# Fitting a nanobody to an archaeal HMG-CoA reductase

How does a binder grip a surface where aromatic rings lie among amides, a hydroxyl and charged groups? The rings offer packing, while their polar neighbors need partners to replace any water they lose. This is the problem posed by a site on hydroxymethylglutaryl-CoA (HMG-CoA) reductase from a Candidatus Bathyarchaeota archaeon. All structures and binding effects here are computed, not measured.

Target sequence, possibly a single domain: MASYYLPYVKGSMENVDLDEDGVKETLVLKFQNRVGSGTASVDLKVFVDGVDYTEKSSIKIADGEPKPLKPNMYVTSYYGDEIAILINHGGEVKPGKHKVTLKISVNWETYETTIEDEVK

Starting nanobody: EVQLVESGGGLVQPGGSLRLSCAASGFTDDILLVGWFRQAPGQEREFVALIQFPGGITDYEDSAKGRFTISRDNAKNTVYLQMNSLKPEDTGVYFCAAKVDEDDSDSPEEYWGQGTQVTVSS

Modelled complex:
Amino acid sequence: MASYYLPYVKGSMENVDLDEDGVKETLVLKFQNRVGSGTASVDLKVFVDGVDYTEKSSIKIADGEPKPLKPNMYVTSYYGDEIAILINHGGEVKPGKHKVTLKISVNWETYETTIEDEVK
Amino acid sequence: EVQLVESGGGLVQPGGSLRLSCAASGFTDDILLVGWFRQAPGQEREFVALIQFPGGITDYEDSAKGRFTISRDNAKNTVYLQMNSLKPEDTGVYFCAAKVDEDDSDSPEEYWGQGTQVTVSS
Repeated sequence: MASYYLPYVKGSMENVDLDEDGVKETLVLKFQNRVGSGTASVDLKVFVDGVDYTEKSSIKIADGEPKPLKPNMYVTSYYGDEIAILINHGGEVKPGKHKVTLKISVNWETYETTIEDEVK
Repeated sequence: EVQLVESGGGLVQPGGSLRLSCAASGFTDDILLVGWFRQAPGQEREFVALIQFPGGITDYEDSAKGRFTISRDNAKNTVYLQMNSLKPEDTGVYFCAAKVDEDDSDSPEEYWGQGTQVTVSS
């Protein structure tokens, strides 16, 4: 159900060097908002290969600034927005195949999805 | 601040009905939604039903659909859960909860009642 309304952008899973220190320390995944436009309260938990990275993760809506994940946070998005999840793993996630699990609650209704893709 | 008090629990036979009440008091003007949850012994608290205050939109977990009805008394700050066709697996402590919009906050505040026991036993 969550993947139908918030489809993952296949091939978008990549490590980037956001602090420009020569290490690609941040894993990025991208989704498209096909749910609708508005504001909701959201709980998002993020796991990479079973390891909880929630406290090191941020959400970025369209061209907005990344916001650190917080319990029960407000999220405002418009239909068609690109939504990015940024995971600051510090270099622990190497290139290759990985599984990212998202546990998502919107207005107390919970969904879980696991995405497997090649990290470049 | 919002306070929530549940009432209406009890012992019923399978197939019976109960009506739970969640009375909200305090600063209730900014309530966004109210929900009911249940907790069976040794299990985590599980979502049952919600009602959004703007618009009156409702939603239910799968096993409650068609059996339970959540509603709101507009003249009172009271939310009801009508539970029909009760089954033993509905047994547990039922809690109401509210999400409340707080000015200048990045997130709503969440308030919980103390719960009311529902026991469905033959």

Numbering is sequential along each chain, and residues belong to the nanobody unless marked as the target's. Initially, Leu33, Phe37, Ala97, Lys99 and Glu110 surround target Trp108, while Phe47, Leu50 and Asp59 meet target Glu109. CDR3, the third of the nanobody's binding loops, also reaches target Ser41, Asn72 and Tyr74. Each variant is built on and compared with the current lead, at first the starting design.

## Leu33 to Ser, Gly35 to Ala, Lys99 to Arg

Briefly, what do these mutations do to binding?

Result: They are predicted to impair it severely. In the current lead, Leu33 rests against target Asn107 and Trp108, Gly35 grazes that tryptophan, and Lys99 hydrogen-bonds to target Ser41 and Asn72. The variant has no reliable placement, so its contacts are unknown, though serine offers less nonpolar surface than leucine.

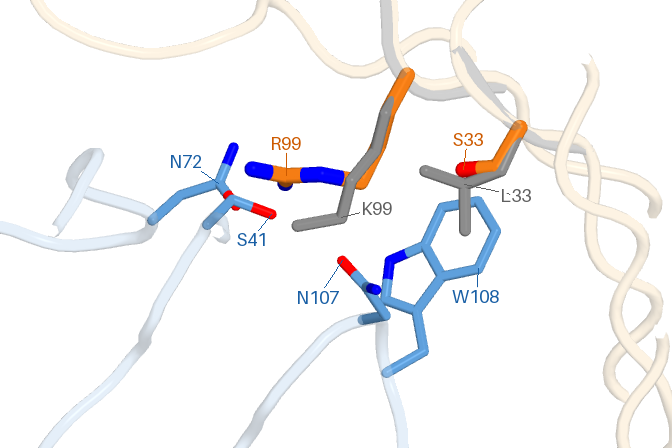
Lys99 to Arg and Leu33 to Ser overlaid on the earlier pose, with old side chains gray, new ones orange, and target Ser41, Asn72, Asn107 and Trp108 blue. These views use one predicted model apiece and draw its polar contacts as dashes; only those that persist from model to model count as bonds in the text.

## Asp101 to Leu

Is leucine at this CDR3 position good or bad for binding?

Result: Very bad, by prediction. Asp101 hydrogen-bonds to target Tyr74, which a leucine side chain cannot do. With no dependable model of the new complex, it is unclear whether that bond or a change in loop shape matters.

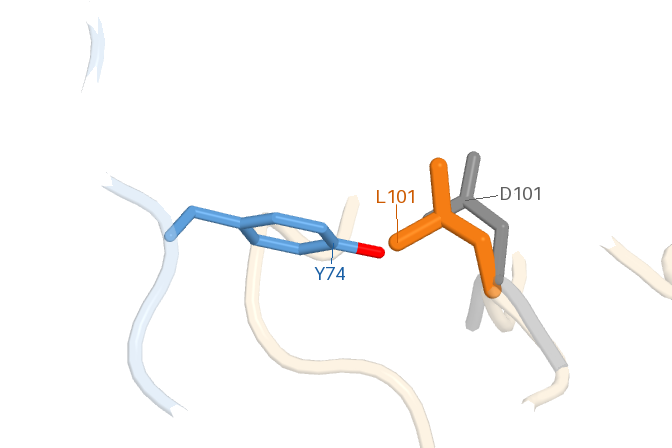
Asp101 to Leu overlaid on the earlier pose, beside target Tyr74.

## Asp106 to Ile

If the binder carried isoleucine here, would its binding get stronger?

Result: No, it is predicted to weaken greatly. Asp106 in CDR3 forms a backbone-to-backbone hydrogen bond with target Tyr74. Isoleucine has the same backbone atoms, yet the variant finds no convincing fit, suggesting that side-chain charge or shape matters too.

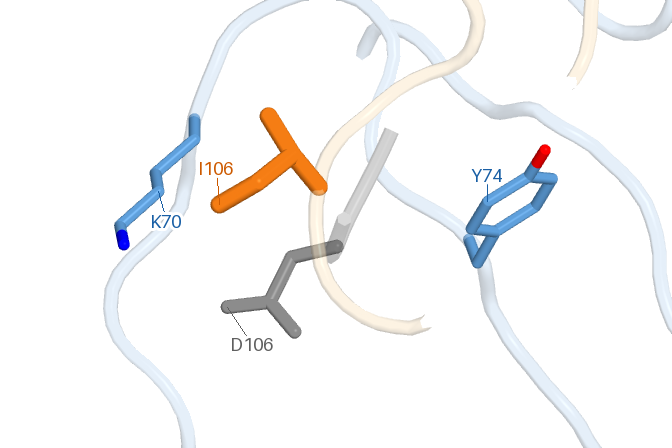
Asp106 to Ile overlaid on the earlier pose, near target Lys70 and Tyr74.

## Leu33 to Ile, Asp101 to Leu, Ser107 to Gln

What happens to binding if we go with this trio?

Result: Predicted binding gets much weaker. Leu33 lies against target Trp108, and Ser107 skims the target from Pro71 to Tyr74; the new contacts are uncertain. Asp101 to Leu is damaging alone and could account for the loss, so the other mutations cannot be judged.

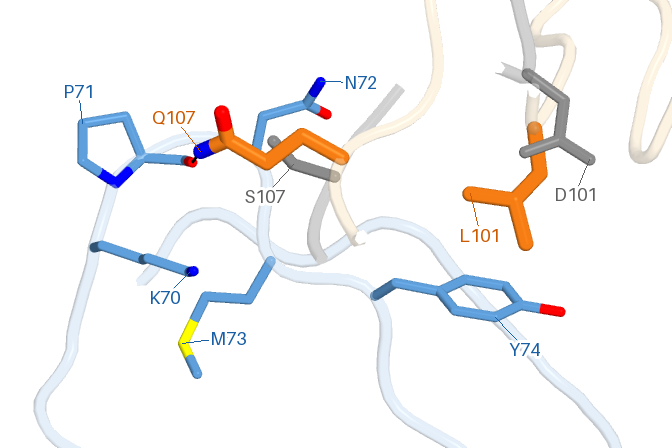
Ser107 to Gln and Asp101 to Leu, with target Lys70 through Tyr74.

## Leu32 to Ile, Asp106 to Ser, Glu110 to Met

Would one anticipate this variant binding less well than the current lead?

Result: Yes, far weaker binding is predicted. Leu32 brushes target Tyr74, Asp106 pairs with that residue's backbone, and Glu110 hydrogen-bonds to target Trp108. Removing both CDR3 carboxylates may cost polar interactions, but no trustworthy structure confirms it.

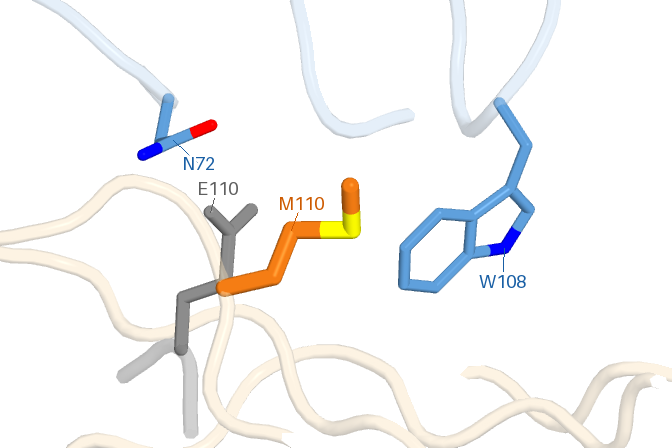
Glu110 to Met, with target Asn72 and Trp108.

## Asp59 to Asn, Asp106 to Leu, Glu110 to Phe

What is the verdict on this set: tighter, looser or the same binding?

Result: Much looser, as modelled. Asp59 in CDR2 sits near the like-charged target Glu109, so a neutral amide could ease repulsion. Any benefit is hidden in a variant that also makes two acidic CDR3 positions hydrophobic and cannot be placed reliably.

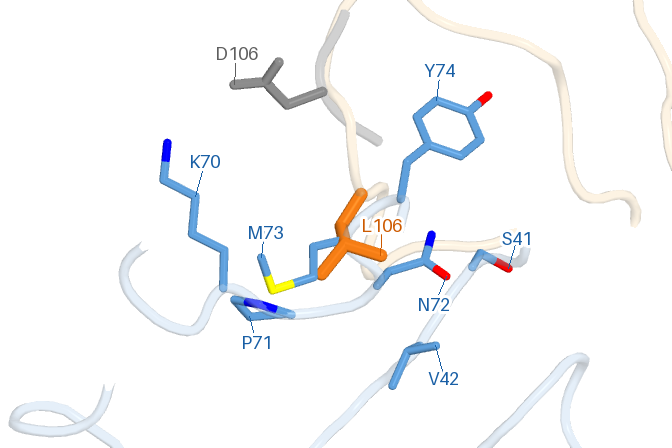
Asp106 to Leu overlaid on the earlier pose, near target Ser41, Lys70, Asn72 and Tyr74.

## Asp59 to Asn, Ala98 to Trp, Lys99 to Tyr

In short, how does this combination affect binding?

Result: It sharply impairs predicted binding. Ala98 only just reaches target Trp108, while Lys99 lies along that ring and bonds to target Ser41 and Asn72. Adjacent large aromatics may distort the base of CDR3, although their actual positions remain unresolved.

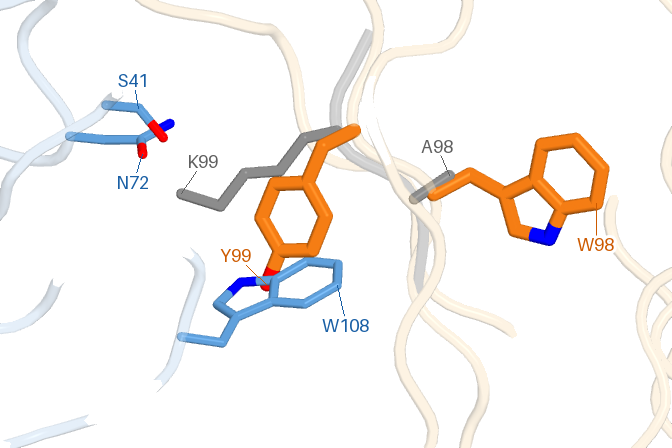
Lys99 to Tyr and Ala98 to Trp overlaid on the earlier pose, with target Ser41, Asn72 and Trp108.

## Gly35 to Trp, Asp59 to Tyr, Pro108 to Glu

Are these mutations good or bad for binding?

Result: Bad, with a large predicted loss and no credible bound arrangement. Pro108 nestles against target Ser41, Asn72 and Tyr74, where glutamate might bury a charge. The new rings could also crowd target Trp108 and Glu109, and these effects cannot be separated.

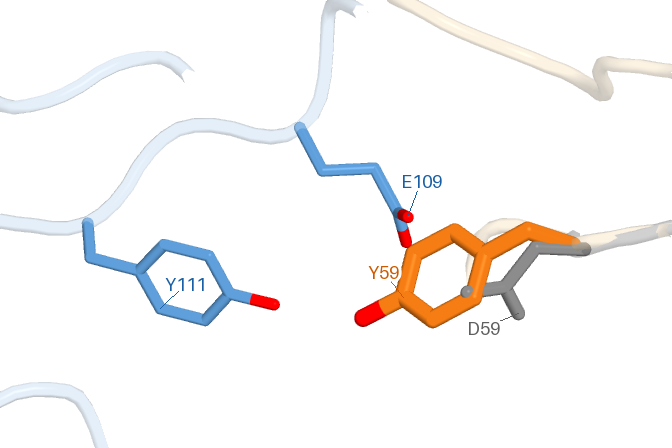
Asp59 to Tyr overlaid on the earlier pose, with target Glu109 and Tyr111.

## Asp106 to Thr

If the binder carried threonine here, would it bind more strongly?

Result: No, binding is predicted to weaken, though less drastically than with isoleucine. Whether the backbone bond to target Tyr74 survives is unknown. Threonine is polar but uncharged and branched, so polarity alone seems insufficient to replace aspartate.

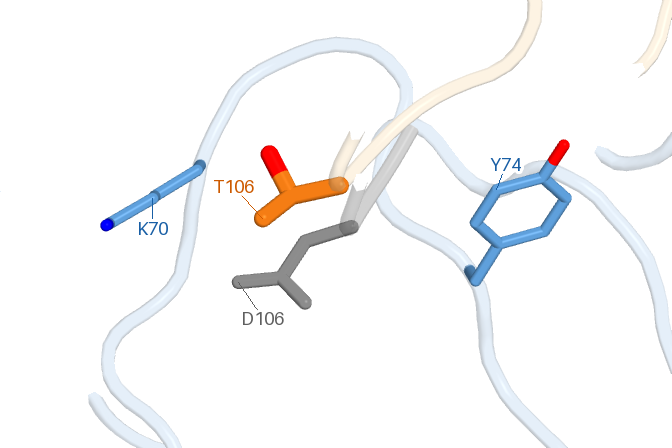
Asp106 to Thr, with target Lys70 and Tyr74.

## Gly35 to Leu

What happens to binding if this glycine becomes leucine?

Result: Computed binding gets far weaker. The faint contact between Gly35 and target Trp108 might suggest a gap to fill, yet the variant has no clear binding mode. Glycine plausibly leaves room that the ring or neighboring binder side chains need.

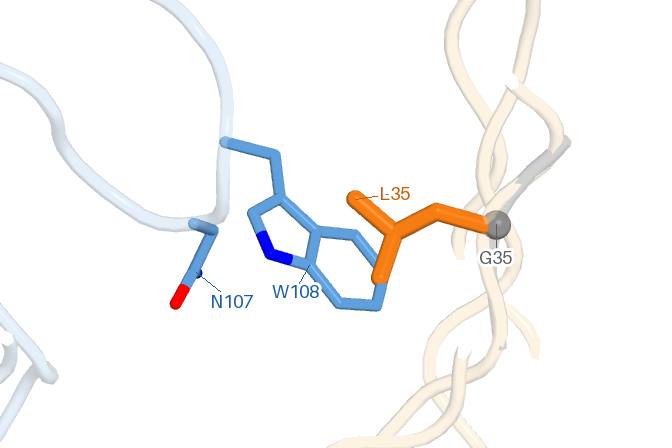
Gly35 to Leu overlaid on the earlier pose, with target Asn107 and Trp108.

## Leu33 to Arg, Leu50 to Val, Asp106 to Asn

Should we expect this variant to bind less well than the current lead?

Result: Yes, much weaker binding is expected. The mutations put a charge beside target Trp108, shorten the side chain touching target Glu109, and neutralize Asp106. Any of these could contribute, and the modelled complex is too uncertain to say which.

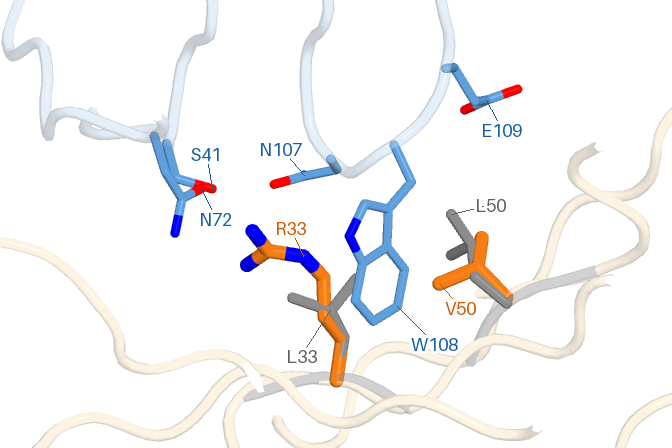
Leu33 to Arg and Leu50 to Val overlaid on the earlier pose, near target Asn107, Trp108 and Glu109.

## Glu110 to Asp

What is the verdict on the shorter acid: tighter, looser or the same?

Result: Tighter, by prediction. Glu110 both leans on target Trp108 and hydrogen-bonds to it. Asp110 gives up the packing, keeps the bond and adds another to target Asn72, while Lys99 gains packing against target Ser41 and Asn107. Removing one methylene seems to position the same carboxylate better between the indole and the amide. This variant becomes the current lead.

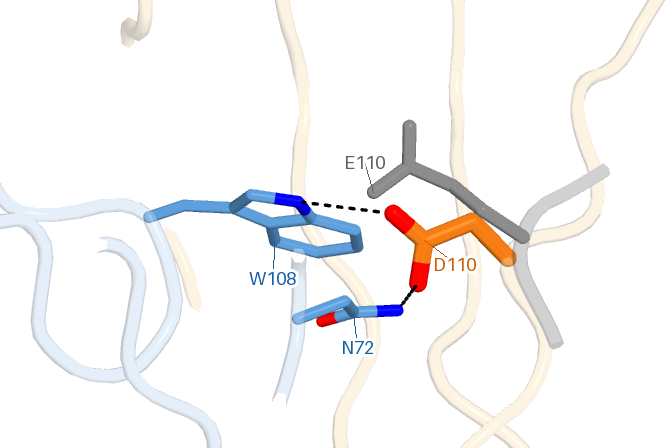
Glu110 to Asp, with target Asn72 and Trp108.

## Lys99 to Ile, Ser107 to Ile, Asp110 to Ile

Briefly, what do these isoleucines do to binding?

Result: They heavily impair predicted binding, leaving no well-defined complex. Ser107 makes only glancing contact, but Lys99 and Asp110 between them hydrogen-bond to target Ser41, Asn72 and Trp108. Hydrocarbon side chains cannot reproduce that network, a likely contributor to the loss.

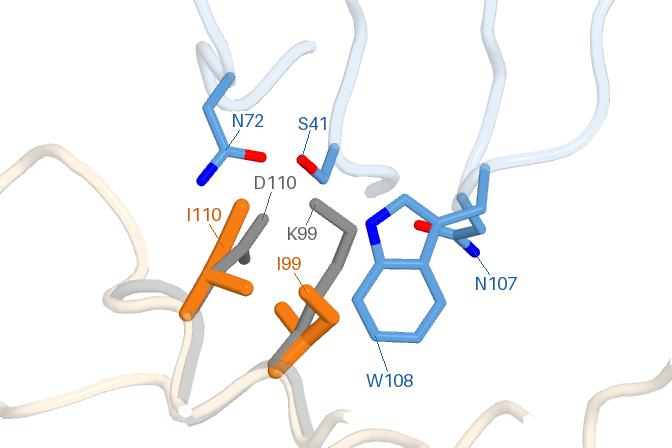
Lys99 to Ile and Asp110 to Ile overlaid on the earlier pose, with target Ser41, Asn72, Asn107 and Trp108.

## Leu32 to Val, Ser107 to Gln, Pro108 to Val

Is this combination good or bad for binding?

Result: Good, as predicted binding improves. Where serine hardly reaches the target, the longer Gln107 lies against target Lys70 and Asn72 and hydrogen-bonds to the backbone of target Pro71. Val108 loses proline's contact with target Ser41 but still touches target Asn72 and Tyr74. It bonds backbone to backbone with that asparagine, perhaps helped by the NH that proline lacks. Val32 meets target Tyr74, as Leu32 does in the current lead.

Elsewhere, Asp106 switches its salt bridge from target Lys70 to target Lys67, Asp101 trades its hydrogen bond to target Tyr74 for packing, and Leu50 reaches target Asn107. No single mutation can take the credit, and all three join Asp110 in what is now the current lead.

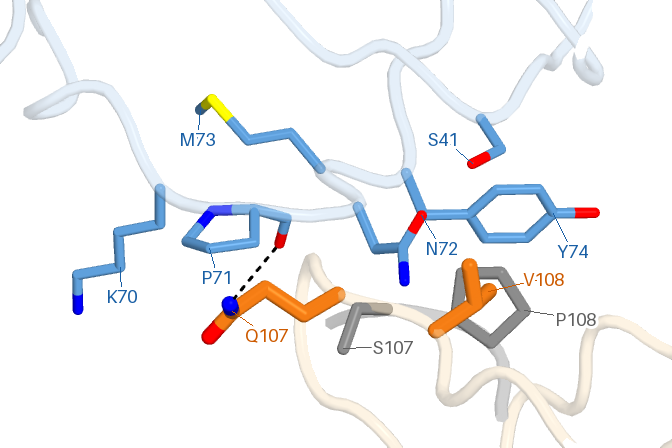
Pro108 to Val and Ser107 to Gln, with target Ser41 and Lys70 through Tyr74.

## Gly35 to Ile, Asp59 to Tyr, Asp106 to Gly

If the binder carried these mutations, would binding strengthen?

Result: No, it is predicted to weaken greatly, and the binder's position becomes uncertain. Gly106 cannot form the salt bridge to target Lys67, and Tyr59 adds bulk near target Glu109. Ile35 may crowd target Trp108, as proposed for leucine.

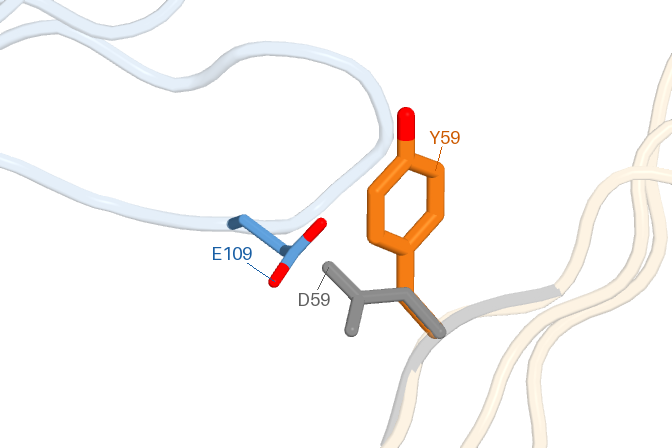
Asp59 to Tyr overlaid on the earlier pose, beside target Glu109.

## Val32 to Tyr, Gly35 to Arg, Asp110 to Asn

What happens to binding if we take this set?

Result: Modelled binding falls steeply. Much larger side chains arrive beside target Tyr74 and Trp108, and Asp110, now bonded only to target Asn72, loses its charge. Crowding is plausible, but the new contacts cannot be established.

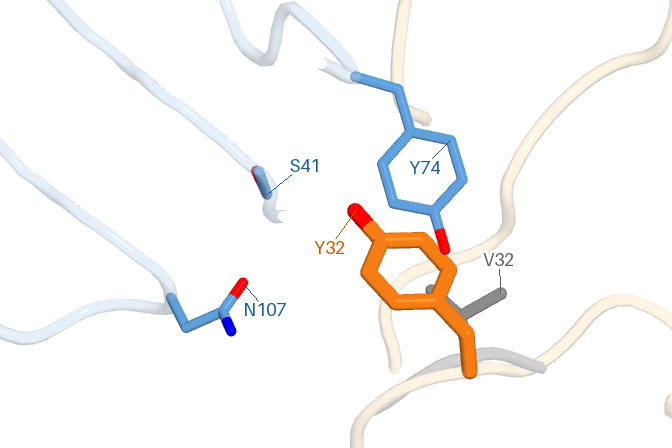
Val32 to Tyr overlaid on the earlier pose, with target Ser41, Tyr74 and Asn107.

## Asp101 to Ser, Asp106 to Lys, Val108 to Asn

Would this variant be expected to bind less well than the current lead?

Result: Yes, far poorer binding is predicted. All three original residues contact target Tyr74, and Asp106 also pairs with target Lys67. Lysine could turn that attraction into repulsion, though the variant neither isolates this effect nor yields a reliable structure.

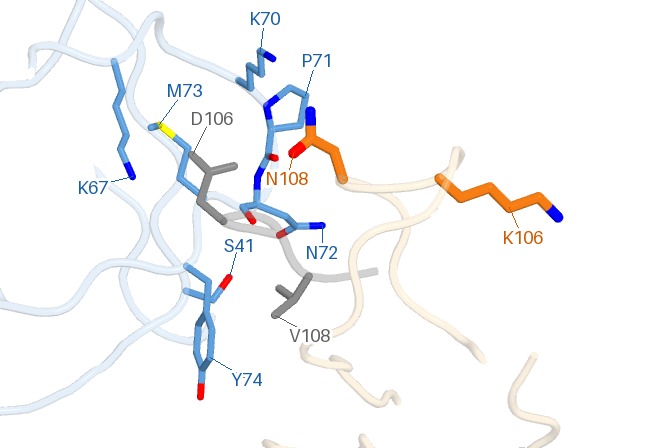
Val108 to Asn and Asp106 to Lys overlaid on the earlier pose, near target Lys67, Lys70, Asn72 and Tyr74.

## What this target wants from a binder

The best design carries Leu32 to Val, Ser107 to Gln, Pro108 to Val and Glu110 to Asp. It is predicted to bind far better than the start, with moderate confidence in its interface.

Final sequence: EVQLVESGGGLVQPGGSLRLSCAASGFTDDIVLVGWFRQAPGQEREFVALIQFPGGITDYEDSAKGRFTISRDNAKNTVYLQMNSLKPEDTGVYFCAAKVDEDDSDQVEDYWGQGTQVTVSS

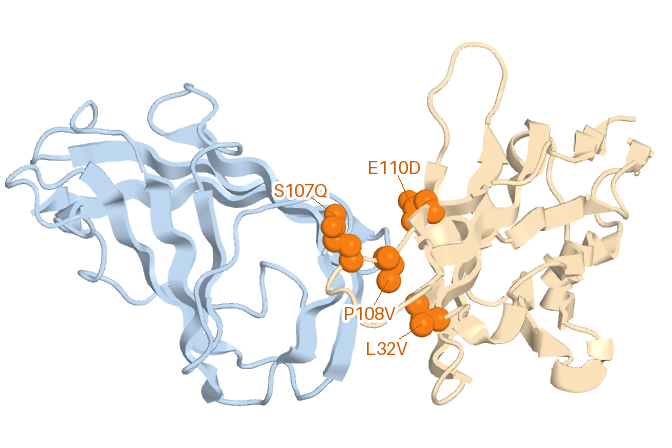
The final complex, with the target pale blue, the binder pale orange and the mutated side chains as orange spheres.

Around target Trp108, the predictions favor keeping a nonpolar lining of Leu33, Phe37 and Ala97, along with Lys99, which packs against the ring and bonds to target Ser41 and Asn72. Position 35 appears best left as glycine: every larger replacement accompanies a loss, although only leucine is tested alone. Phe47, Leu50 and Asp59 cover target Glu109, and whether removing the like charge at 59 helps by itself remains open.

Along the target's stretch from Lys67 to Tyr74, the predictions favor short acids at 106 and 110, for a salt bridge and hydrogen bonding respectively, and backbone pairing through 106 and 108. Aspartate is preferred to leucine at 101. The compact Val32 and Val108 and the longer, polar Gln107 are supported as a group.

The predictions argue against adding bulk beside the target's tryptophan and against swapping CDR3's charged residues for hydrophobic ones. Despite its aromatic rings, this site appears to reward well-placed polar groups alongside modest packing.